Researcher: The target is the ribosomal protein S18 acetylase RimI from Microbacterium: MSPVLVRAATPDDSRCIANVHVISWRESHAGHVPDALSDLLDVELAASRWAARLRGETPPDAERLGDAWVALRANRIVGFSSAGPARDADLAGKVSELYALYVIAAHHGTGVGAALLDAALGSGAASLWVLADNPRARAFYGKHGFVPDGVTRRDDRWGGPLHEVRLRREDRPRRGQTSPCR

The starting minibinder is: FDFEKFRKFVKQLTPEKAVNVARKILEEFGMPNKESLEEFAEVLKEYLEEEGADLSEYEELYERFVQ

Backbone model:
């Protein structure tokens, strides 16, 4: 299996990021949103938005992007992550937020997600939002120190509630090794 | 972005849901430029006005994303 390479995203990555974004969004929302909504959200829209963000020519809401990272395997982008300052009012100025982490299904469980998470957040304290009804994502974040902090949000616009849980992680020590001086 | 499809889609929703859907589209994907963002907002506003709906949540959305 080819090794995973993670690097900062560049404007040339925009279409590949957009493909991963739209495909993963549609997969996670299948059965939860009307088809008409999924049809409005396409790769060309996402690619234009990502290209503008990565060139620094972002629309008025550009601060939502943060820093972005891509994961490659065999020279193909198989995932991306994005992080920046926390946007929730009670966390503003205190921690980072993981804005996005998406990996195409064929590469789930192969270490891509962990590499993207580490690139985006390092060992720092952070928050994120995850669907309550996504046990795989919740288990993944749990392995990386994220626990529910008691904050939830509910959105019932899709024919049933989209229920999200906020997860938090405290500062983590660097991956362990004993000090040579000890 | 297909504004005619968007216009038809929001007309199938209550005003409250139309604003929530619009907010989610902007939060997840956004619009590629200011002209598209303003047209997106105008399509939503026109629907809300046709329904006689309260515009306060629309105005918050406009301020957050368009201004």
């Amino acid at each position: 299996m080819s090794p995973v390479l993670v690097r900062a995203a560049t404007p040339d990555d925009s279409r590949c990021i957009a493909n991963v974004h739209v495909i993963s969004w549609r997969e996670s929302h299948a059965g939860h949103v009307p088809d008409a909504l999924s049809d409005l959200l396409d790769v060309e829209l996402a690619a234009s938005r990502w290209a503008a963000r990565l060139r620094g020519e972002t629309p008025p809401d550009a601060e939502r992007l943060g820093d972005a990272w891509v994961a490659l395997r065999a020279n193909r982008i198989v995932g991306f992550s994005s992080a920046g300052p926390a946007r929730d009012a009670d966390l503003a100025g205190k921690v980072s937020e993981l804005y996005a982490l998406y990996v195409i299904a064929a590469h789930h469980g192969t270490g891509v997600g962990a590499a993207l998470l580490d690139a985006a957040l390092g060992s720092g304290a952070a928050s994120l939002w995850v669907l309550a009804d996504n046990p795989r994502a919740r288990a993944f974040y749990g392995k990386h120190g994220f626990v529910p902090d008691g904050v939830t949000r509910r959105d019932d616009r899709w024919g049933g509630p989209l229920h999200e849980v906020r997860l938090r992680r405290e500062d983590r020590p660097r991956r362990g090794q004993t000090s040579p001086c000890r | 972005f297909d504004f005619e499809k968007f216009r038809k889609f929001v007309k199938q929703l209550t005003p409250e849901k139309a604003v929530n859907v619009a907010r989610k589209i902007l939060e997840e994907f956004g619009m590629p430029n200011k002209e598209s963002l303003e047209e997106f907002a105008e399509v939503l506003k026109e629907y809300l006005e046709e329904e006689g709906a309260d515009l306060s949540e629309y105005e918050e959305l406009y301020e957050r994303f368009v201004q």

Modeller: All structures and outcomes here are computed, not measured, with each effect coming from a comparison of predicted interfaces.

Researcher: Can you tell me how predicted binding shifts, if at all, with F1L+L37R?

Modeller: It shifts sharply downward, so the starting design remains the incumbent. The binder's N-terminal Phe1 rests against target Leu40 and Leu45, while its Leu37, in helix 3, makes no consistent contact. The variant has no reliable pose. A smaller side chain may cover those leucines poorly, or arginine may disturb the binder's fold.

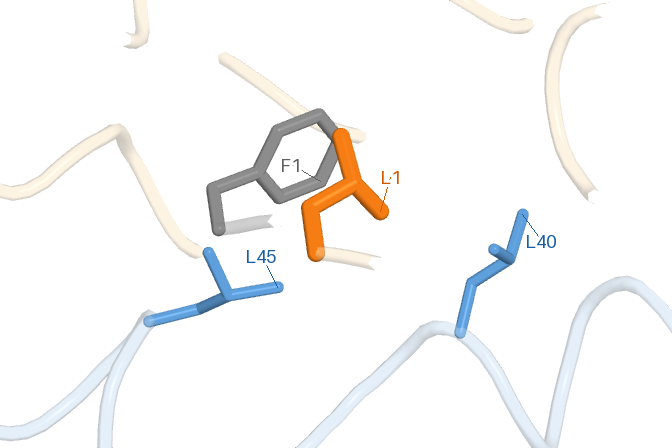
F1L beside target Leu40 and Leu45, with the old side chain gray, the new one orange and target residues blue. In every panel, a dashed line is a polar contact in that particular model; only those that persist from model to model count as bonds in the text.

Researcher: Pick the word for the modelled binding of E27D+P32A: stronger or weaker?

Modeller: Weaker, and neither mutation is kept. Binder Pro32 sits in a loop touching target Ser48, and Glu27, in helix 2, has no regular partner. Alanine loosens the loop and aspartate shortens the acid, but without a dependable pose I can't say which matters.

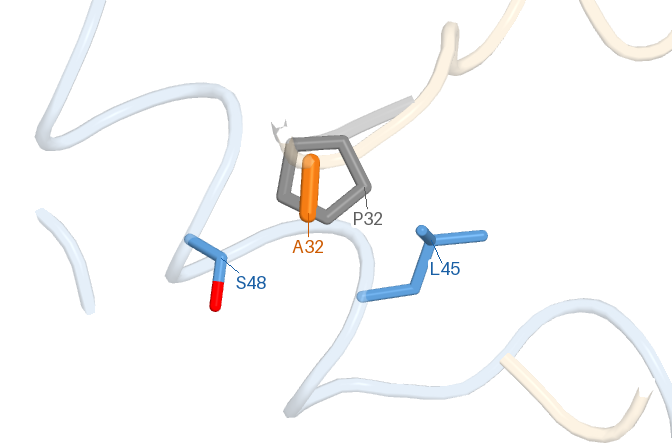
P32A near target Leu45 and Ser48, with the variant laid onto the earlier pose.

Researcher: Is the binder improved by V21Y+E28L?

Modeller: It appears not; predicted binding worsens. In helix 2, Val21 touches target Arg157 and Trp158. Tyrosine instead reaches target Pro34 and Leu37 and hydrogen-bonds to the Trp158 backbone, while Leu28 keeps glutamate's contact with target Trp25. However, binder Phe29 loses Trp25, and binder Arg23 comes close to the similarly charged Arg157, which may outweigh the gains.

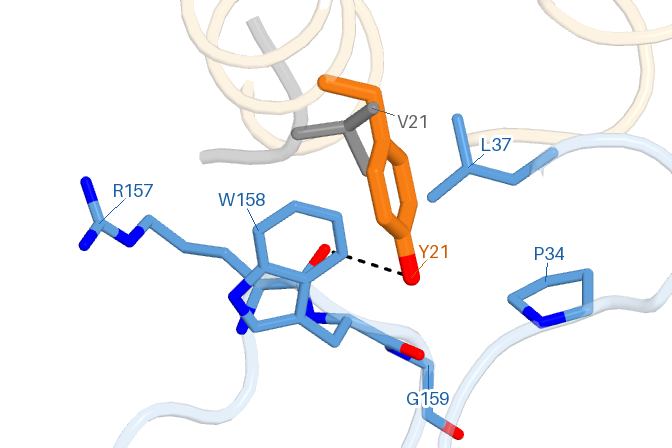
V21Y among target Pro34, Leu37, Arg157 and Trp158.

Researcher: Before I order K34E+R64K, is it expected to hurt binding?

Modeller: Yes, predicted binding suffers. Binder Lys34, in helix 3, only grazes target Pro60, and binder Arg64, in helix 4, has no lasting contact. The variant can't be placed with confidence, and such peripheral contacts don't explain the loss.

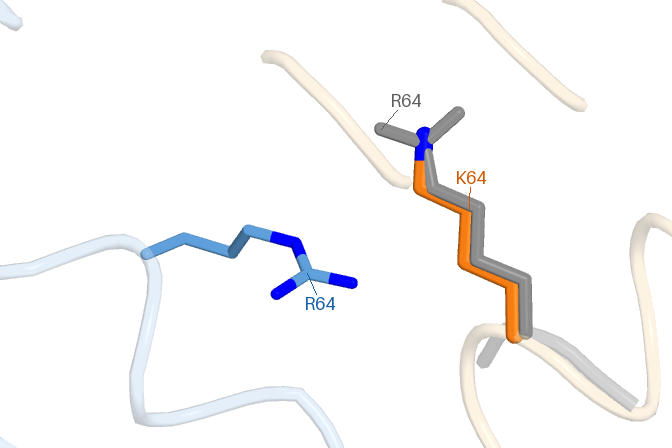
Binder R64K near the target's own Arg64, with the variant laid onto the earlier pose.

Researcher: Is F1W+F9D+I25L+F29R deleterious to predicted binding?

Modeller: Yes, severely, and no credible pose remains. Besides Phe1, this replaces binder Phe9, which covers target Pro34, Ala36, Leu37 and Leu40; Ile25, against target Leu37 and Leu41; and Phe29, against target His21, Trp25, Leu41 and Ala46. Burying charges on this oily surface is probably costly, though no single mutation can be blamed.

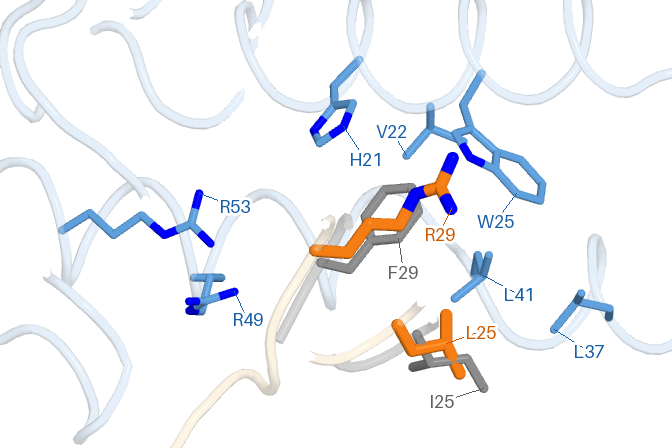
F29R and I25L laid onto the earlier pose, near target His21, Trp25, Leu37 and Leu41.

Researcher: How does modelled binding shift with F1V+M31V?

Modeller: Steeply downward. Binder Phe1 and the loop residue Met31 both lean on target Leu45. The variant's placement is uncertain, but two short, branched valines plausibly leave that leucine poorly covered.

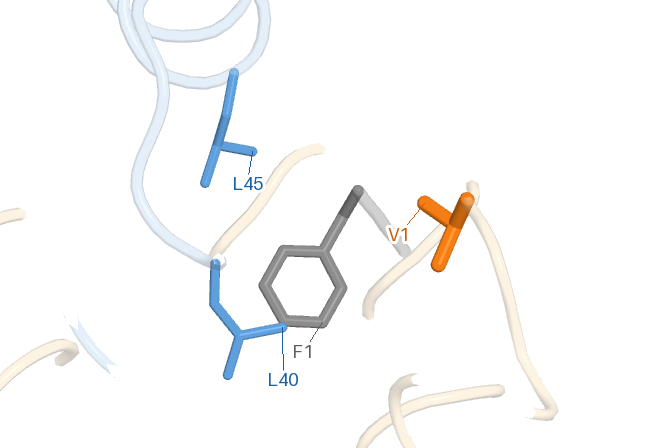
F1V laid onto the earlier pose, beside target Leu40 and Leu45.

Researcher: Is K24M+G30A predicted to bind more strongly or more weakly?

Modeller: More weakly. Binder Lys24, in helix 2, touches target Arg157, and methionine adds target Leu37 and Trp158. Ala30 presses on target Arg49, which glycine only brushed. Yet the binder shifts, separating its Phe29 from target Trp25 and its Pro32 from target Ser48. The new contacts seem to come at the expense of established ones.

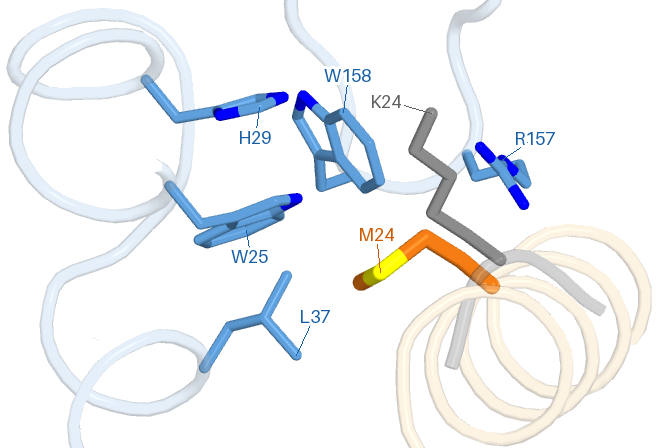
K24M near target Leu37, Arg157 and Trp158.

Researcher: Does I25Q+E28L improve the binder?

Modeller: It appears not; predicted binding falls a long way, with no trustworthy pose. Binder Ile25 lies against target Leu37 and Leu41, which offer a polar glutamine little. Leu28 also removes the acid beside target Trp25. Both designs containing it fare worse, but it never appears alone.

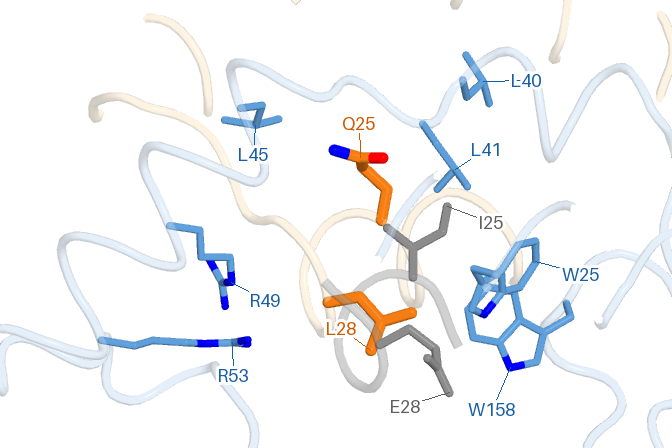
E28L and I25Q with target Trp25, Leu40, Leu41 and Trp158.

Researcher: Before I25L+L26M goes on the order sheet, does it hurt predicted binding?

Modeller: Yes, it does, so the starting design is still the incumbent. Binder Leu25 retains target Leu37 but trades Leu41 for Trp158, and position 26 makes no stable contact as leucine or methionine. Isoleucine's shape may fit better, or Met26 may alter the binder's own packing.

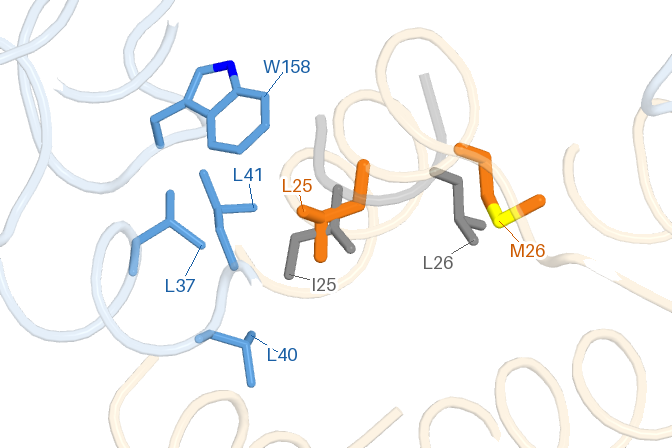
I25L and L26M near target Leu37, Leu41 and Trp158.

Researcher: Is E28R+F65M deleterious in the predictions?

Modeller: Yes, and the pose becomes unreliable. Binder Glu28 lies against target Trp25, whereas Phe65, in helix 4, only skims target Asp61. A longer side chain of opposite charge beside Trp25 is the likelier cause, though that is an inference.

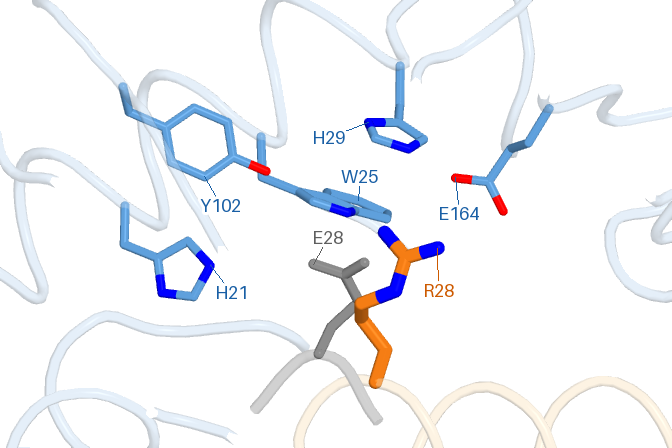
E28R near target His21, Trp25 and Tyr102.

Researcher: Which way, if any, does predicted binding shift with K24G+P32A?

Modeller: Upward, and this becomes the incumbent. Gly24 gives up most of lysine's contact with target Arg157. Ala32 hydrogen-bonds through its backbone to target Ser48, where proline only packed. The binder repositions: Glu27 and Glu28 form salt bridges with Arg157, and the Leu26 backbone bonds to target Arg49, although Ile25 leaves target Leu41. Removing lysine may clear room for the acids; P32A fared worse alongside E27D, so context seems to matter.

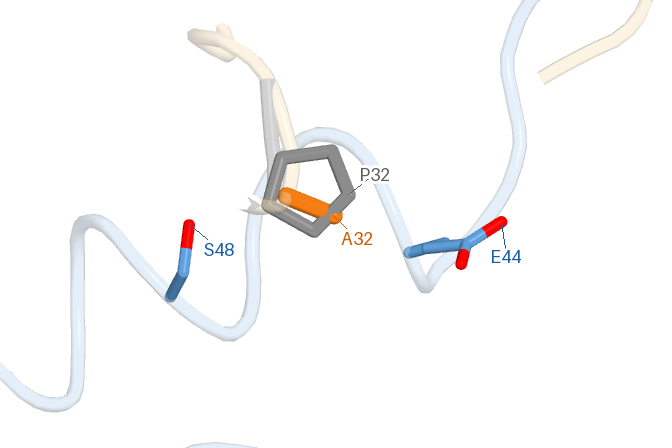
P32A near target Glu44 and Ser48, with the old binder laid onto the new pose.

Researcher: For N20D+E27D, is modelled binding stronger or weaker?

Modeller: Weaker, so the pair is dropped. Binder Asp20, like the asparagine before it, hardly reaches target Asp156 and Arg157. Asp27 keeps both the salt bridge to Arg157 and a backbone hydrogen bond to target Arg49. Binder Glu28 loses its bridge to Arg157, but that may not explain the decline.

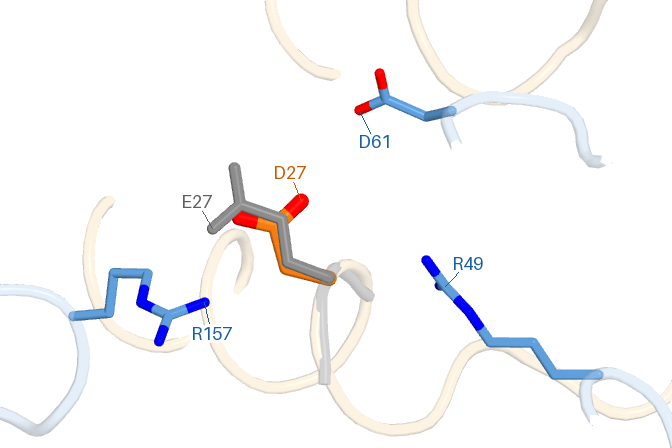
E27D with target Arg49, Asp61 and Arg157.

Researcher: Is the incumbent improved by F9Y+N20D+R23D+E27D?

Modeller: It appears so; predicted binding rises, and all four mutations carry forward. Binder Tyr9, in helix 1, keeps phenylalanine's contacts with target Ala36, Leu37 and Leu40. Asp23 forms a salt bridge with target Arg157, which Arg23 scarcely touched. Asp20 now meets Arg157 too, and Asp27 bridges both it and target Arg64. Glu28's bridge disappears here as well. Since N20D+E27D alone fared worse, the difference lies with F9Y, R23D or both, and the charge reversal offers the clearer rationale.

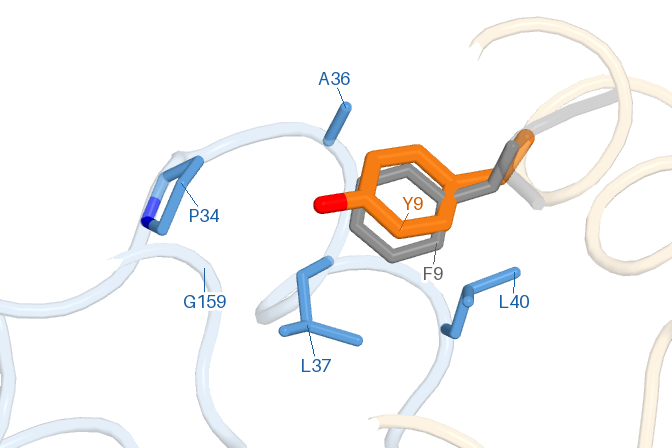
F9Y beside target Ala36, Leu37 and Leu40.

Researcher: Before I order F1M+D23S+F29L+F65M, would it hurt binding?

Modeller: Yes, predicted binding suffers badly, and the incumbent stays. Binder Met1 keeps target Leu45 but loses Leu40 and Asp42. Ser23 swaps the salt bridge to target Arg157 for hydrogen bonds. Leu29 loses phenylalanine's contacts with target His21, Val22, Trp25 and Trp158, and Met65 no longer brushes target Asp61. The pose moves, breaking the backbone bonds from binder Leu26 and Asp27 to target Arg49. Several anchors change together, so the cause may be shared.

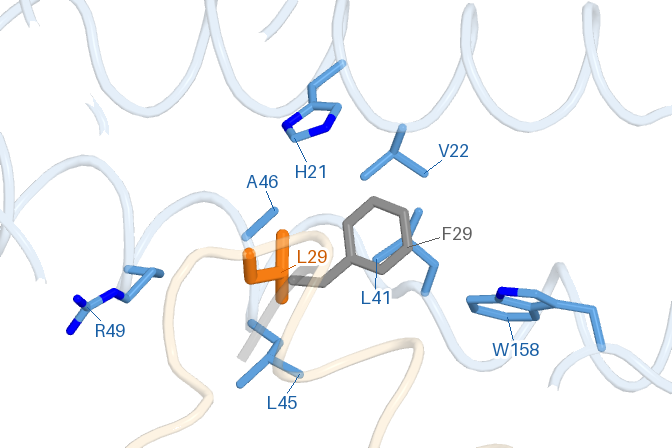
F29L among target His21, Leu41, Leu45, Ala46 and Arg49.

Researcher: Is M31T+S36D deleterious to modelled binding?

Modeller: No, it is advantageous, giving a new incumbent. Binder Thr31 keeps methionine's contact with target Leu45 and bonds to target Ser48 through its hydroxyl, where methionine used the backbone. In helix 3, Asp36 reaches Leu45, which serine didn't, and binder Phe40 joins it. Binder Phe29 loses Leu45 and a backbone bond to target Ala46, but the closer approach of helix 3 may compensate.

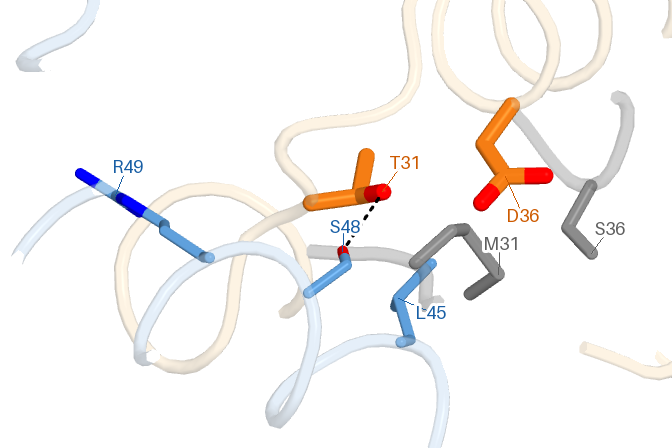
M31T and S36D near target Leu45, Ser48 and Arg49.

Researcher: How does predicted binding shift with F1M+T31F?

Modeller: Downward, so neither is kept. Binder Met1 still touches target Leu45, but exchanges packing against target Asp42 for a backbone bond. Phe31 also touches Leu45, yet has no hydroxyl for target Ser48. Binder Ala32 loses its Ser48 bond, Phe40 leaves Leu45 and Phe29 leaves target Ala46, suggesting that the bulky ring crowds this loop.

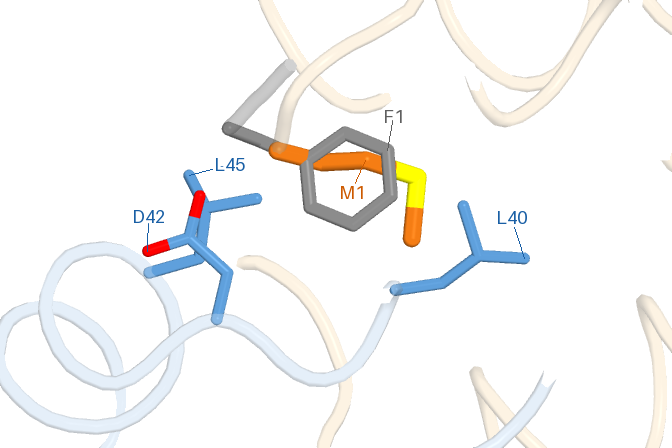
F1M near target Leu40, Asp42 and Leu45.

Researcher: Pick the word for the predicted binding of F1Y+F29I: stronger or weaker?

Modeller: Stronger, and both mutations are kept. Binder Tyr1 preserves the packing against target Asp42 and Leu45 and adds a hydrogen bond to the target's Leu40 backbone. Ile29 gives up target His21, Val22 and Trp25, keeps Leu41 and Ala46, and gains Asp42 and Leu45. Binder Ile25 now reaches Leu40 and Leu41, and Glu28 hydrogen-bonds to Trp25. Removing the ring may let these neighbours settle, but Leu29 appeared in a much poorer design, and neither mutation is isolated.

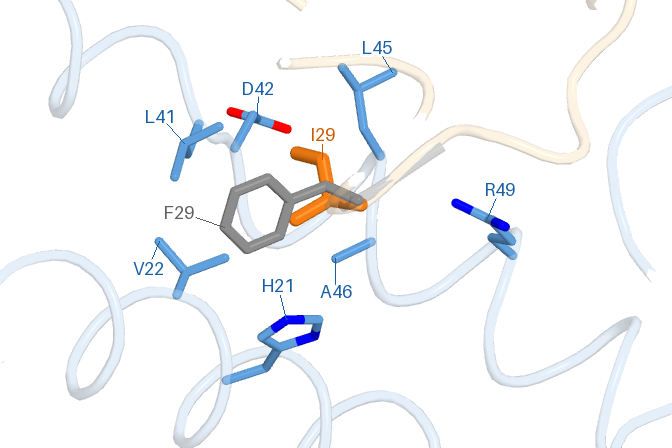
F29I among target Leu41, Asp42, Leu45 and Ala46.

Researcher: Which design is best overall?

Modeller: This one, which has a confident modelled interface and is predicted to bind far better than the start: YDFEKFRKYVKQLTPEKAVDVADGILDEIGTANKEDLEEFAEVLKEYLEEEGADLSEYEELYERFVQ

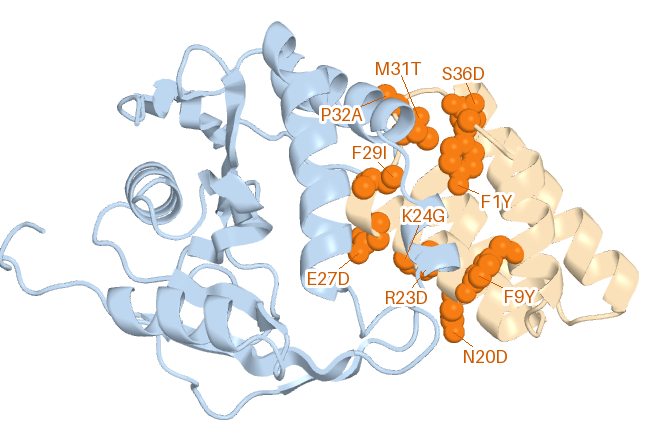
The final complex, with the target pale blue, the binder pale orange and side chains that differ from the start as orange spheres.

Researcher: What does this target want from a binder?

Modeller: The predictions favor nonpolar cover for target Leu37, Leu40, Leu41 and Leu45, supplied by binder Tyr1, Phe6, Tyr9, Val21, Ile25, Ile29 and Phe40. Tyrosine at position 1 adds a hydrogen bond at the edge. Around target Arg157 they favor acids at binder positions 23 and 27, with glycine at 24. Binder Glu28 provides hydrogen bonds to target His21 and Trp25, the backbone at 26 and 27 meets target Arg49, and the small Thr31 and Ala32 engage target Ser48.

Designs fare worse with aliphatic side chains at binder position 1, charges at 9 and 29, replacements for Ile25 or Glu28, or a bulky ring at 31. All these mutations come in combinations, so the advice is tentative for any single position.